# Fitting a nanobody to a BlaI/MecI/CopY family regulator

How can a binder cover exposed hydrocarbon while satisfying the charges around it? The site on this Bacteroidota transcriptional regulator is largely helical, with leucine and isoleucine set among lysines and acidic side chains. All structures and binding outcomes here come from computation, and none from measurement.

Target, possibly a single domain: MKSSKQENNTSEPTKSELEILQVLWQYGPSTVRFVNDKLNEQKREVNYMSTQKLMLIMLDKGFVTKDASQMTHIYKAAVDENKTKGFLLDRVVDNLFNGSASSLMMQLLGNKKISPEEMEEFKELIKKIDQKS

Starting nanobody: QVQLQESGGGLVQAGGSLRLSCAASGSTSSIKAMDWDRQAPGKQRELVATITRRGSTDYADSVKGRFTISRDNAKNTVYLQMNSLKPEDTAVYYCNAVTELGDGTLYDYWGQGTQVTVSS

Folding the sequences together gives this model.
């Protein structure tokens, strides 16, 4: 990780920080107003001031960067989506499933909310992995 | 727990200056950012200026170029230097400390507020 920050539990994105990162990963570089609008539209009710404060804290933590070359400042994610999701998934596997990814997968497959379409997607992914070996 | 003590408000003529101070005490190592917010009569509270633990700052458009937020880490104190004051800057100014709880939740501590009145 190219973080300039101290590595510990406080360097992991919080739930609210992840929500903001998801908007930035999905829509690209954005203003605070755009992020706040998307949070209210897609996640939960949150006022503009709270979003503004949190994005500045995220800048300090190194989760985003700010381009101040224009009057309206533009923020972009400074952490990679795949690496961030991978790290968090590893934490879940380690902490709740004793390091067993197969246990996690069994838990997911036992979930009644998995659609037949999603199950077929899983089967296709497994087939591709086997073909590569 | 974080406690905040504000000072420096008062009455000033338009074009004048004031300097607000906010001293934080208690569990200050948990503070991630400190803010000045303001609320004018009949208006919603608005963020005026913020400064993070590492010194990153941001300002409301209405105060850019006139207000400067700064901090003294050794004293756990933030300052708001307000220059070229206008009647529309009249409000109660609140100090805020943003902390991060162990579960990742952000929690705000607020000061009591200090009145700033700008006469024409």
């Amino acid at each position: 990780m190219k973080s300039s920050k101290q590595e510990n539990n406080t360097s992991e994105p919080t739930k609210s920080e992840l929500e903001i990162l998801q908007v930035l990963w999905q829509y690209g570089p954005s203003t605070v107003r755009f992020v706040n609008d998307k949070l209210n539209e897609q996640k939960r009710e949150v006022n503009y001031m709270s979003t503004q404060k949190l994005m500045l804290i995220m800048l300090d933590k190194g989760f985003v960067t700010k381009d101040a070359s224009q009057m309206t400042h533009i923020y972009k994610a400074a952490v990679d989506e795949n690496k961030t999701k991978g790290f968090l998934l590893d934490r879940v596997v380690d902490n709740l499933f004793n390091g067993s990814a197969s246990s996690l997968m069994m838990q997911l497959l036992g979930n009644k909310k998995i659609s037949p379409e999603e199950m077929e997607e899983f089967k296709e992914l497994i087939k591709k992995i086997d073909q590569k070996s | 727990q974080v406690q905040l003590q504000e000072s420096g408000g008062g009455l000033v003529q338009a074009g004048g200056s004031l300097r607000l101070s906010c001293a934080a005490s208690g569990s200050t190592s948990s503070i991630k950012a400190m803010d000045w917010d303001r609320q004018a009569p009949g208006k919603q509270r608005e963020l005026v200026a913020t400064i993070t633990r590492r010194g990153s700052t941001d300002y409301a458009d209405s105060v850019k170029g006139r207000f400067t937020i700064s901090r003294d880490n050794a004293k756990n104190t933030v300052y708001l230097q307000m220059n070229s004051l206008k009647p529309e800057d009249t409000a109660v100014y609140y100090c805020n400390a943003v902390t991060e709880l162990g579960d990742g939740t952000l929690y705000d501590y607020w000061g009591q507020g200090t009145q700033v009145t700008v006469s024409s």

Numbering is sequential along each chain, not an antibody scheme. Mutations are always in the binder. Each mutant is built on and compared with the baseline, the best design so far.

## Mutant 1

Problem: Say we engineer G104→N into CDR3. Is the prediction a gain, a loss or no real change in binding?

Solution: A predicted loss. G104 only grazes target T14, yet the mutant has no reliable pose. Contacts do not explain this; the loop may need glycine's flexibility.

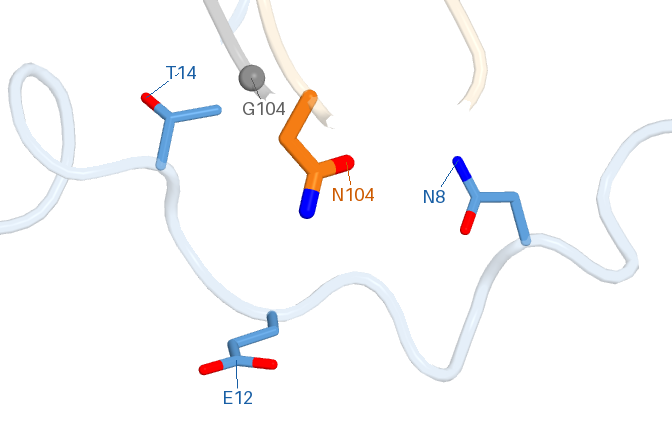
G104→N near target N8, E12 and T14, with the old side chain gray, the new one orange and target residues blue. The close-ups each come from a single predicted structure, whose polar contacts are dashed; the text counts only contacts that most of the models share.

## Mutant 2

Problem: Do T52→I and T57→M in CDR2, with G104→Q, leave predicted binding intact?

Solution: No, they impair it, and no pose is convincing. Binder T52 packs against target L56 and D60 and hydrogen-bonds to D60, which isoleucine's side chain cannot do. Binder T57 and G104 make only marginal contact, but any of the three mutations could be responsible.

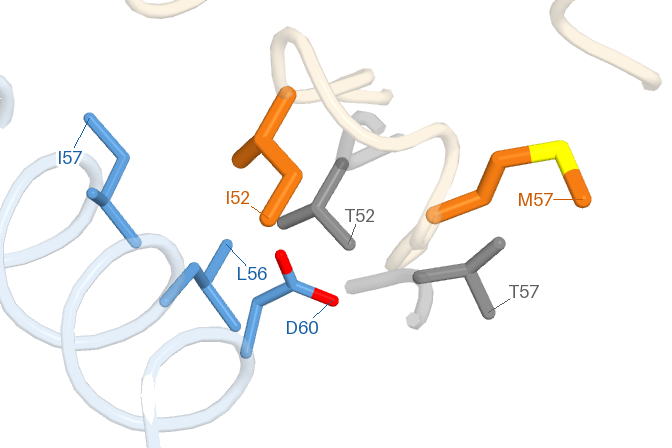
T52→I and T57→M with target L56, I57 and D60.

## Mutant 3

Problem: Categorise S56→N and D58→E in CDR2, with D103→R in CDR3: affinity-enhancing, affinity-reducing or affinity-neutral in the model?

Solution: Predicted affinity-enhancing; all three enter the baseline. The old residues make little or no contact. Now N56 packs against target L59 and hydrogen-bonds to D60. The longer E58 forms a salt bridge with target K66, hydrogen-bonds to H73 and Y75, and packs against Q52, L56 and H73.

Binder R103 merely brushes target T14. Elsewhere, binder T57 gains a backbone hydrogen bond with target K66, while binder L106 loses its packing on target L54. Better reach from CDR2 plausibly explains the gain, though the mutations share the credit.

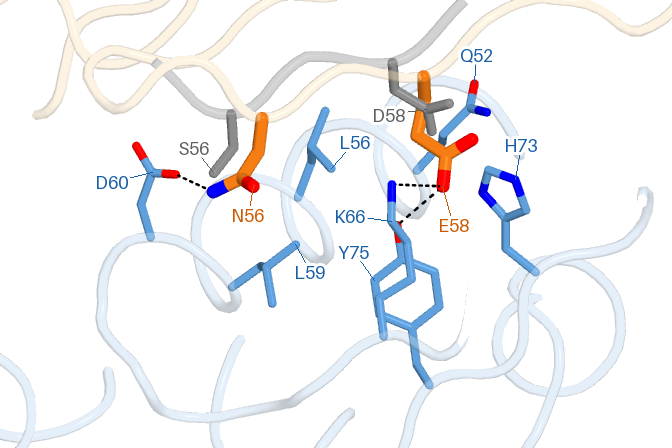
D58→E and S56→N with target Q52, L56, L59, D60, K66, H73 and Y75.

## Mutant 4

Problem: Say we introduce R54→N and E58→K in CDR2, with N96→Q in CDR3. Gain, loss or no real change?

Solution: A large predicted loss, with no dependable pose. In the baseline, R54 packs on target D60 and bonds to it through the backbone, while N96 skims target K53. The likeliest suspect is K58, which puts a positive charge where glutamate pairs with target K66.

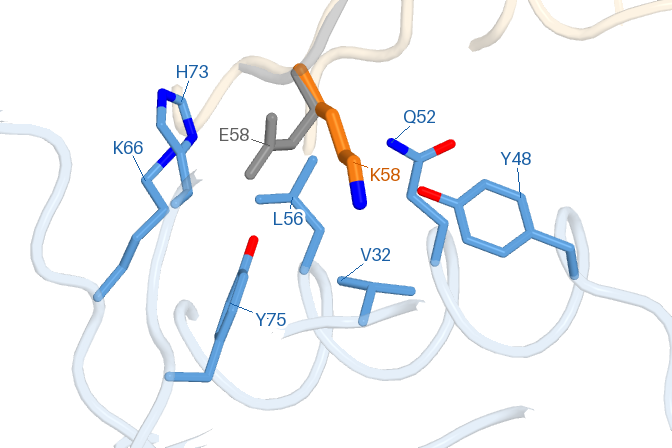
E58→K, laid onto the baseline pose, with target Q52, L56, K66, H73 and Y75.

## Mutant 5

Problem: Do N56→S, R103→D and the CDR3 mutation E100→L leave binding intact?

Solution: No, predicted binding suffers badly and the pose is uncertain. Two mutations restore starting residues, giving up asparagine's reach to target L59 and D60 and arginine's light touch on T14. Leucine cannot keep E100's salt bridge with target K61, although it removes a like charge near E17. The effects cannot be separated.

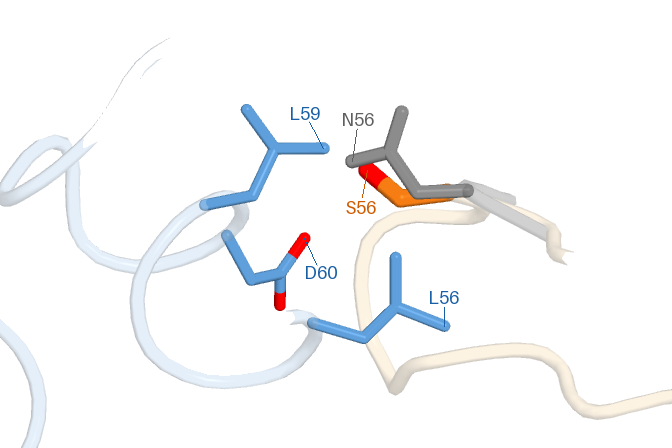
N56→S with target L56, L59 and D60.

## Mutant 6

Problem: Categorise A33→I in CDR1, T50→E in CDR2 and G104→W by their effect on affinity.

Solution: Affinity-reducing, as modelled. Where alanine grazes target I57, I33 packs against K53, L56 and I57. Binder E50 keeps threonine's packing on target L56 and adds a hydrogen bond to Q52, while W104 finds no steady partner. However, the pose shifts and framework L47 loses target Q52. The added bulk may spoil the overall fit.

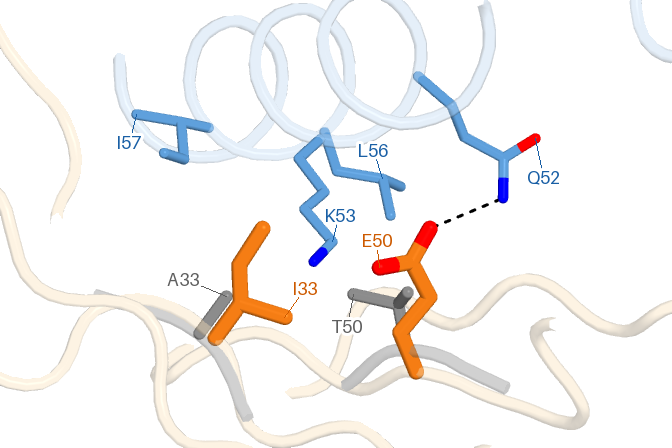
T50→E and A33→I with target Q52, K53, L56 and I57.

## Mutant 7

Problem: Say we make N56→P, T57→P and, in CDR3, T105→S. What happens to binding?

Solution: A steep predicted loss, without a credible pose. Proline cannot replace N56's hydrogen bond to target D60, and two prolines may distort the backbone through which binder T57 bonds with target K66. Binder T105 has no steady contact to lose.

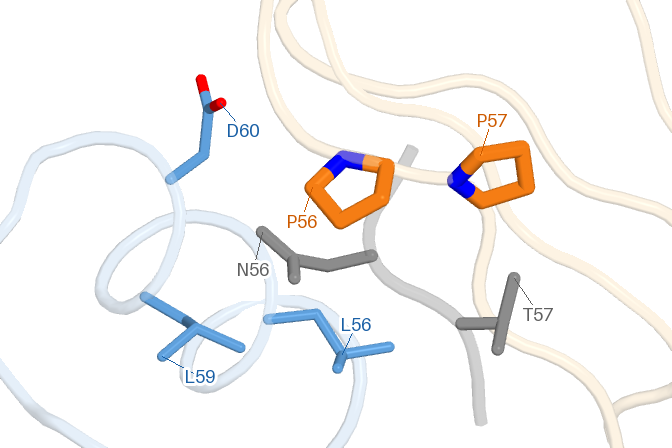
N56→P and T57→P with target L56, L59 and D60.

## Mutant 8

Problem: Does binding survive N56→P, E58→L and the CDR3 mutation D108→E?

Solution: It is predicted to fall sharply, and no pose is reliable. Binder D108 only grazes target K53. The other mutations probably matter more, since they remove the polar groups that engage target D60, K66, H73 and Y75.

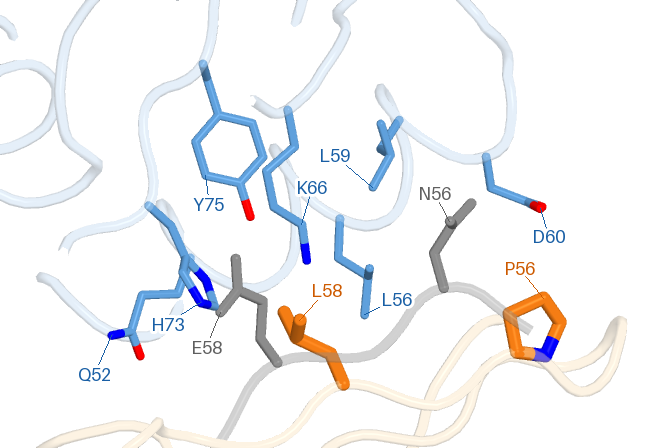
E58→L and N56→P with target Q52, L56, L59, D60, K66, H73 and Y75.

## Mutant 9

Problem: Categorise R54→L, N56→H and E100→L as enhancing, reducing or neutral.

Solution: Predicted affinity-reducing. Binder L54 keeps the packing and backbone bond with target D60, and H56 preserves asparagine's contacts. Binder L100 loses the salt bridge and only brushes target E17, L54 and K61. That loss may outweigh the new contacts: binder V98 and D108 with target K53, and binder L106 with target S50.

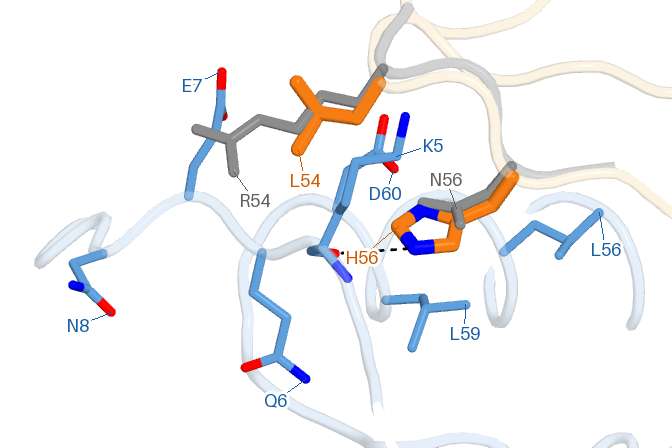
N56→H and R54→L with target residues including L56, L59 and D60.

## Mutant 10

Problem: Say we engineer E58→D alone. Gain, loss or no real change?

Solution: A predicted loss. Aspartate hydrogen-bonds to target Q52 and still packs on Q52 and L56, but loses K66, H73 and Y75. The charge is unchanged, so glutamate's extra methylene appears to supply essential reach.

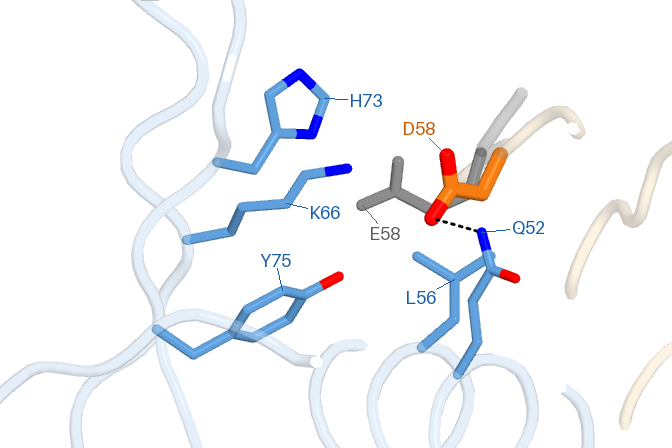
E58→D with target Q52, L56, K66, H73 and Y75.

## Mutant 11

Problem: Do S30→I in CDR1, R54→K and T99→R in CDR3 leave binding intact?

Solution: Yes, and the model says they improve it; all three are kept. Binder K54 retains arginine's contacts with target D60 and adds a hydrogen bond to that residue's backbone. Binder D108 gains a salt bridge with target K53. Positions 30 and 99 make no steady contact before or after, but indirect contributions remain possible.

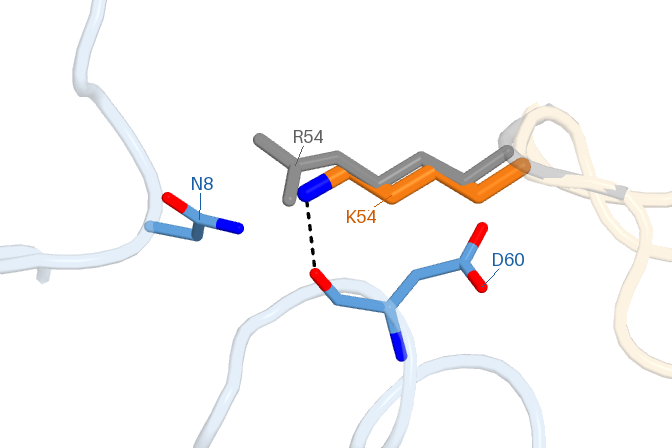
R54→K with target N8 and D60.

## Mutant 12

Problem: Categorise V98→P in CDR3 by its effect on affinity.

Solution: Strongly affinity-reducing in the prediction. Valine packs against target K53, whereas the mutant adopts a different pose with proline against target R33. Proline's ring may force CDR3 out of shape.

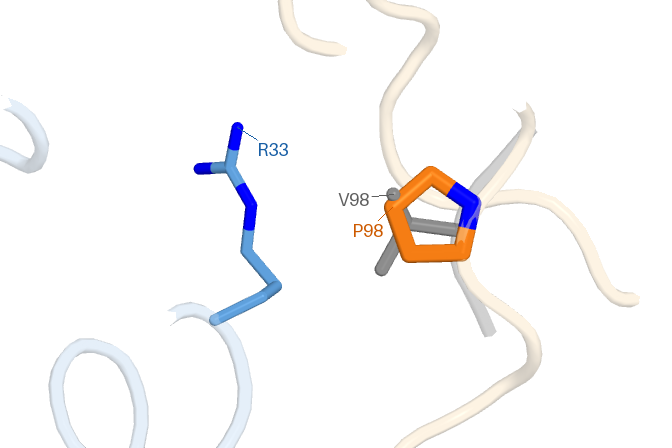
V98→P with target R33, the two binders overlaid.

## Mutant 13

Problem: Say we put G102→A into CDR3. Gain, loss or no real change?

Solution: A predicted gain, and A102 joins the baseline. Neither residue contacts the target steadily, so the interface offers no explanation. Alanine may stiffen the loop helpfully.

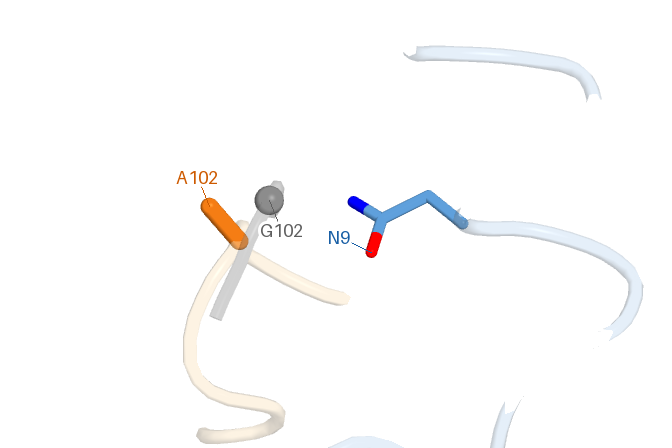
G102→A with target N9.

## Mutant 14

Problem: Does V98→I leave binding intact?

Solution: No, it is predicted to impair it. Both residues pack against target K53, so the contacts leave the cause open. Taken with the proline result, this suggests a position sensitive to shape.

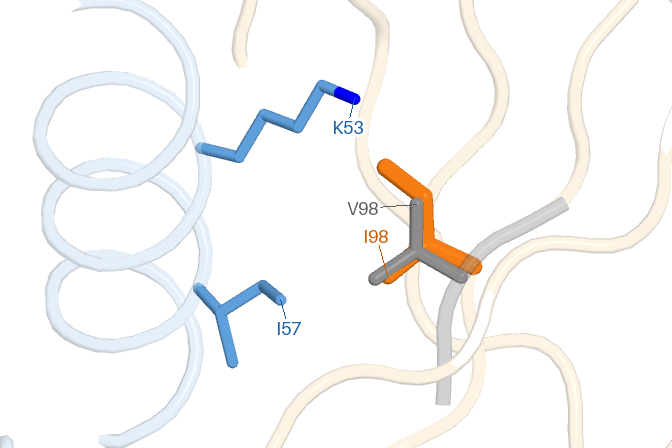
V98→I with target K53 and I57.

## Mutant 15

Problem: Categorise D35→S in CDR1 by its effect on affinity.

Solution: Predicted affinity-enhancing, and S35 is kept. The salt bridge with target K53 becomes a hydrogen bond, and binder T50 gains a hydrogen bond to target Q52. A small neutral group may satisfy the lysine without the cost of shedding a carboxylate's water.

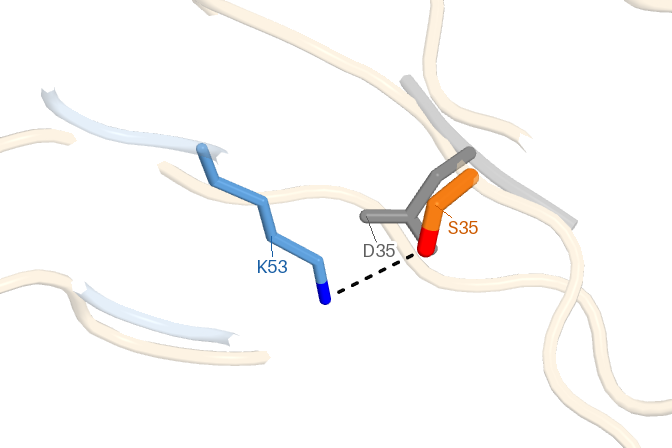
D35→S with target K53.

## What this target wants

The best design is mutant 15, carrying S30→I, D35→S, R54→K, S56→N, D58→E, T99→R, G102→A and D103→R. It is predicted to bind far better than the start, with a confidently modelled interface.

Final nanobody: QVQLQESGGGLVQAGGSLRLSCAASGSTSIIKAMSWDRQAPGKQRELVATITRKGNTEYADSVKGRFTISRDNAKNTVYLQMNSLKPEDTAVYYCNAVRELARGTLYDYWGQGTQVTVSS

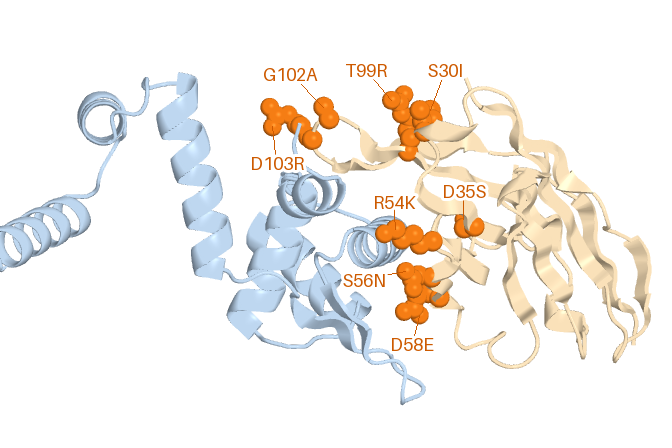
The final complex, with the target pale blue, the binder pale orange and side chains that differ from the start as orange spheres.

The predictions favor an interface centered on CDR2. Binder position 58 wants glutamate, long enough to reach target K66, H73 and Y75. Binder T52, K54 and N56 surround target D60 with hydrogen bonds, while T50, T52 and N56 cover target L56.

Around target K53, the model favors neutral hydrogen bonding from binder S35, alongside N96, and valine at 98. Binder K32 and A33 cover target I57, and framework L47 meets target M49 and Q52. In CDR3, E100 pairs with target K61, R103 makes backbone bonds with target K15 and S16, and alanine is preferred to glycine at 102.

The predictions argue against shortening E58 or replacing G104 or V98. On less direct evidence, from combined mutations, they also disfavor prolines in CDR2, lysine or leucine at 58, leucine at 100, and extra bulk at 33 and 50.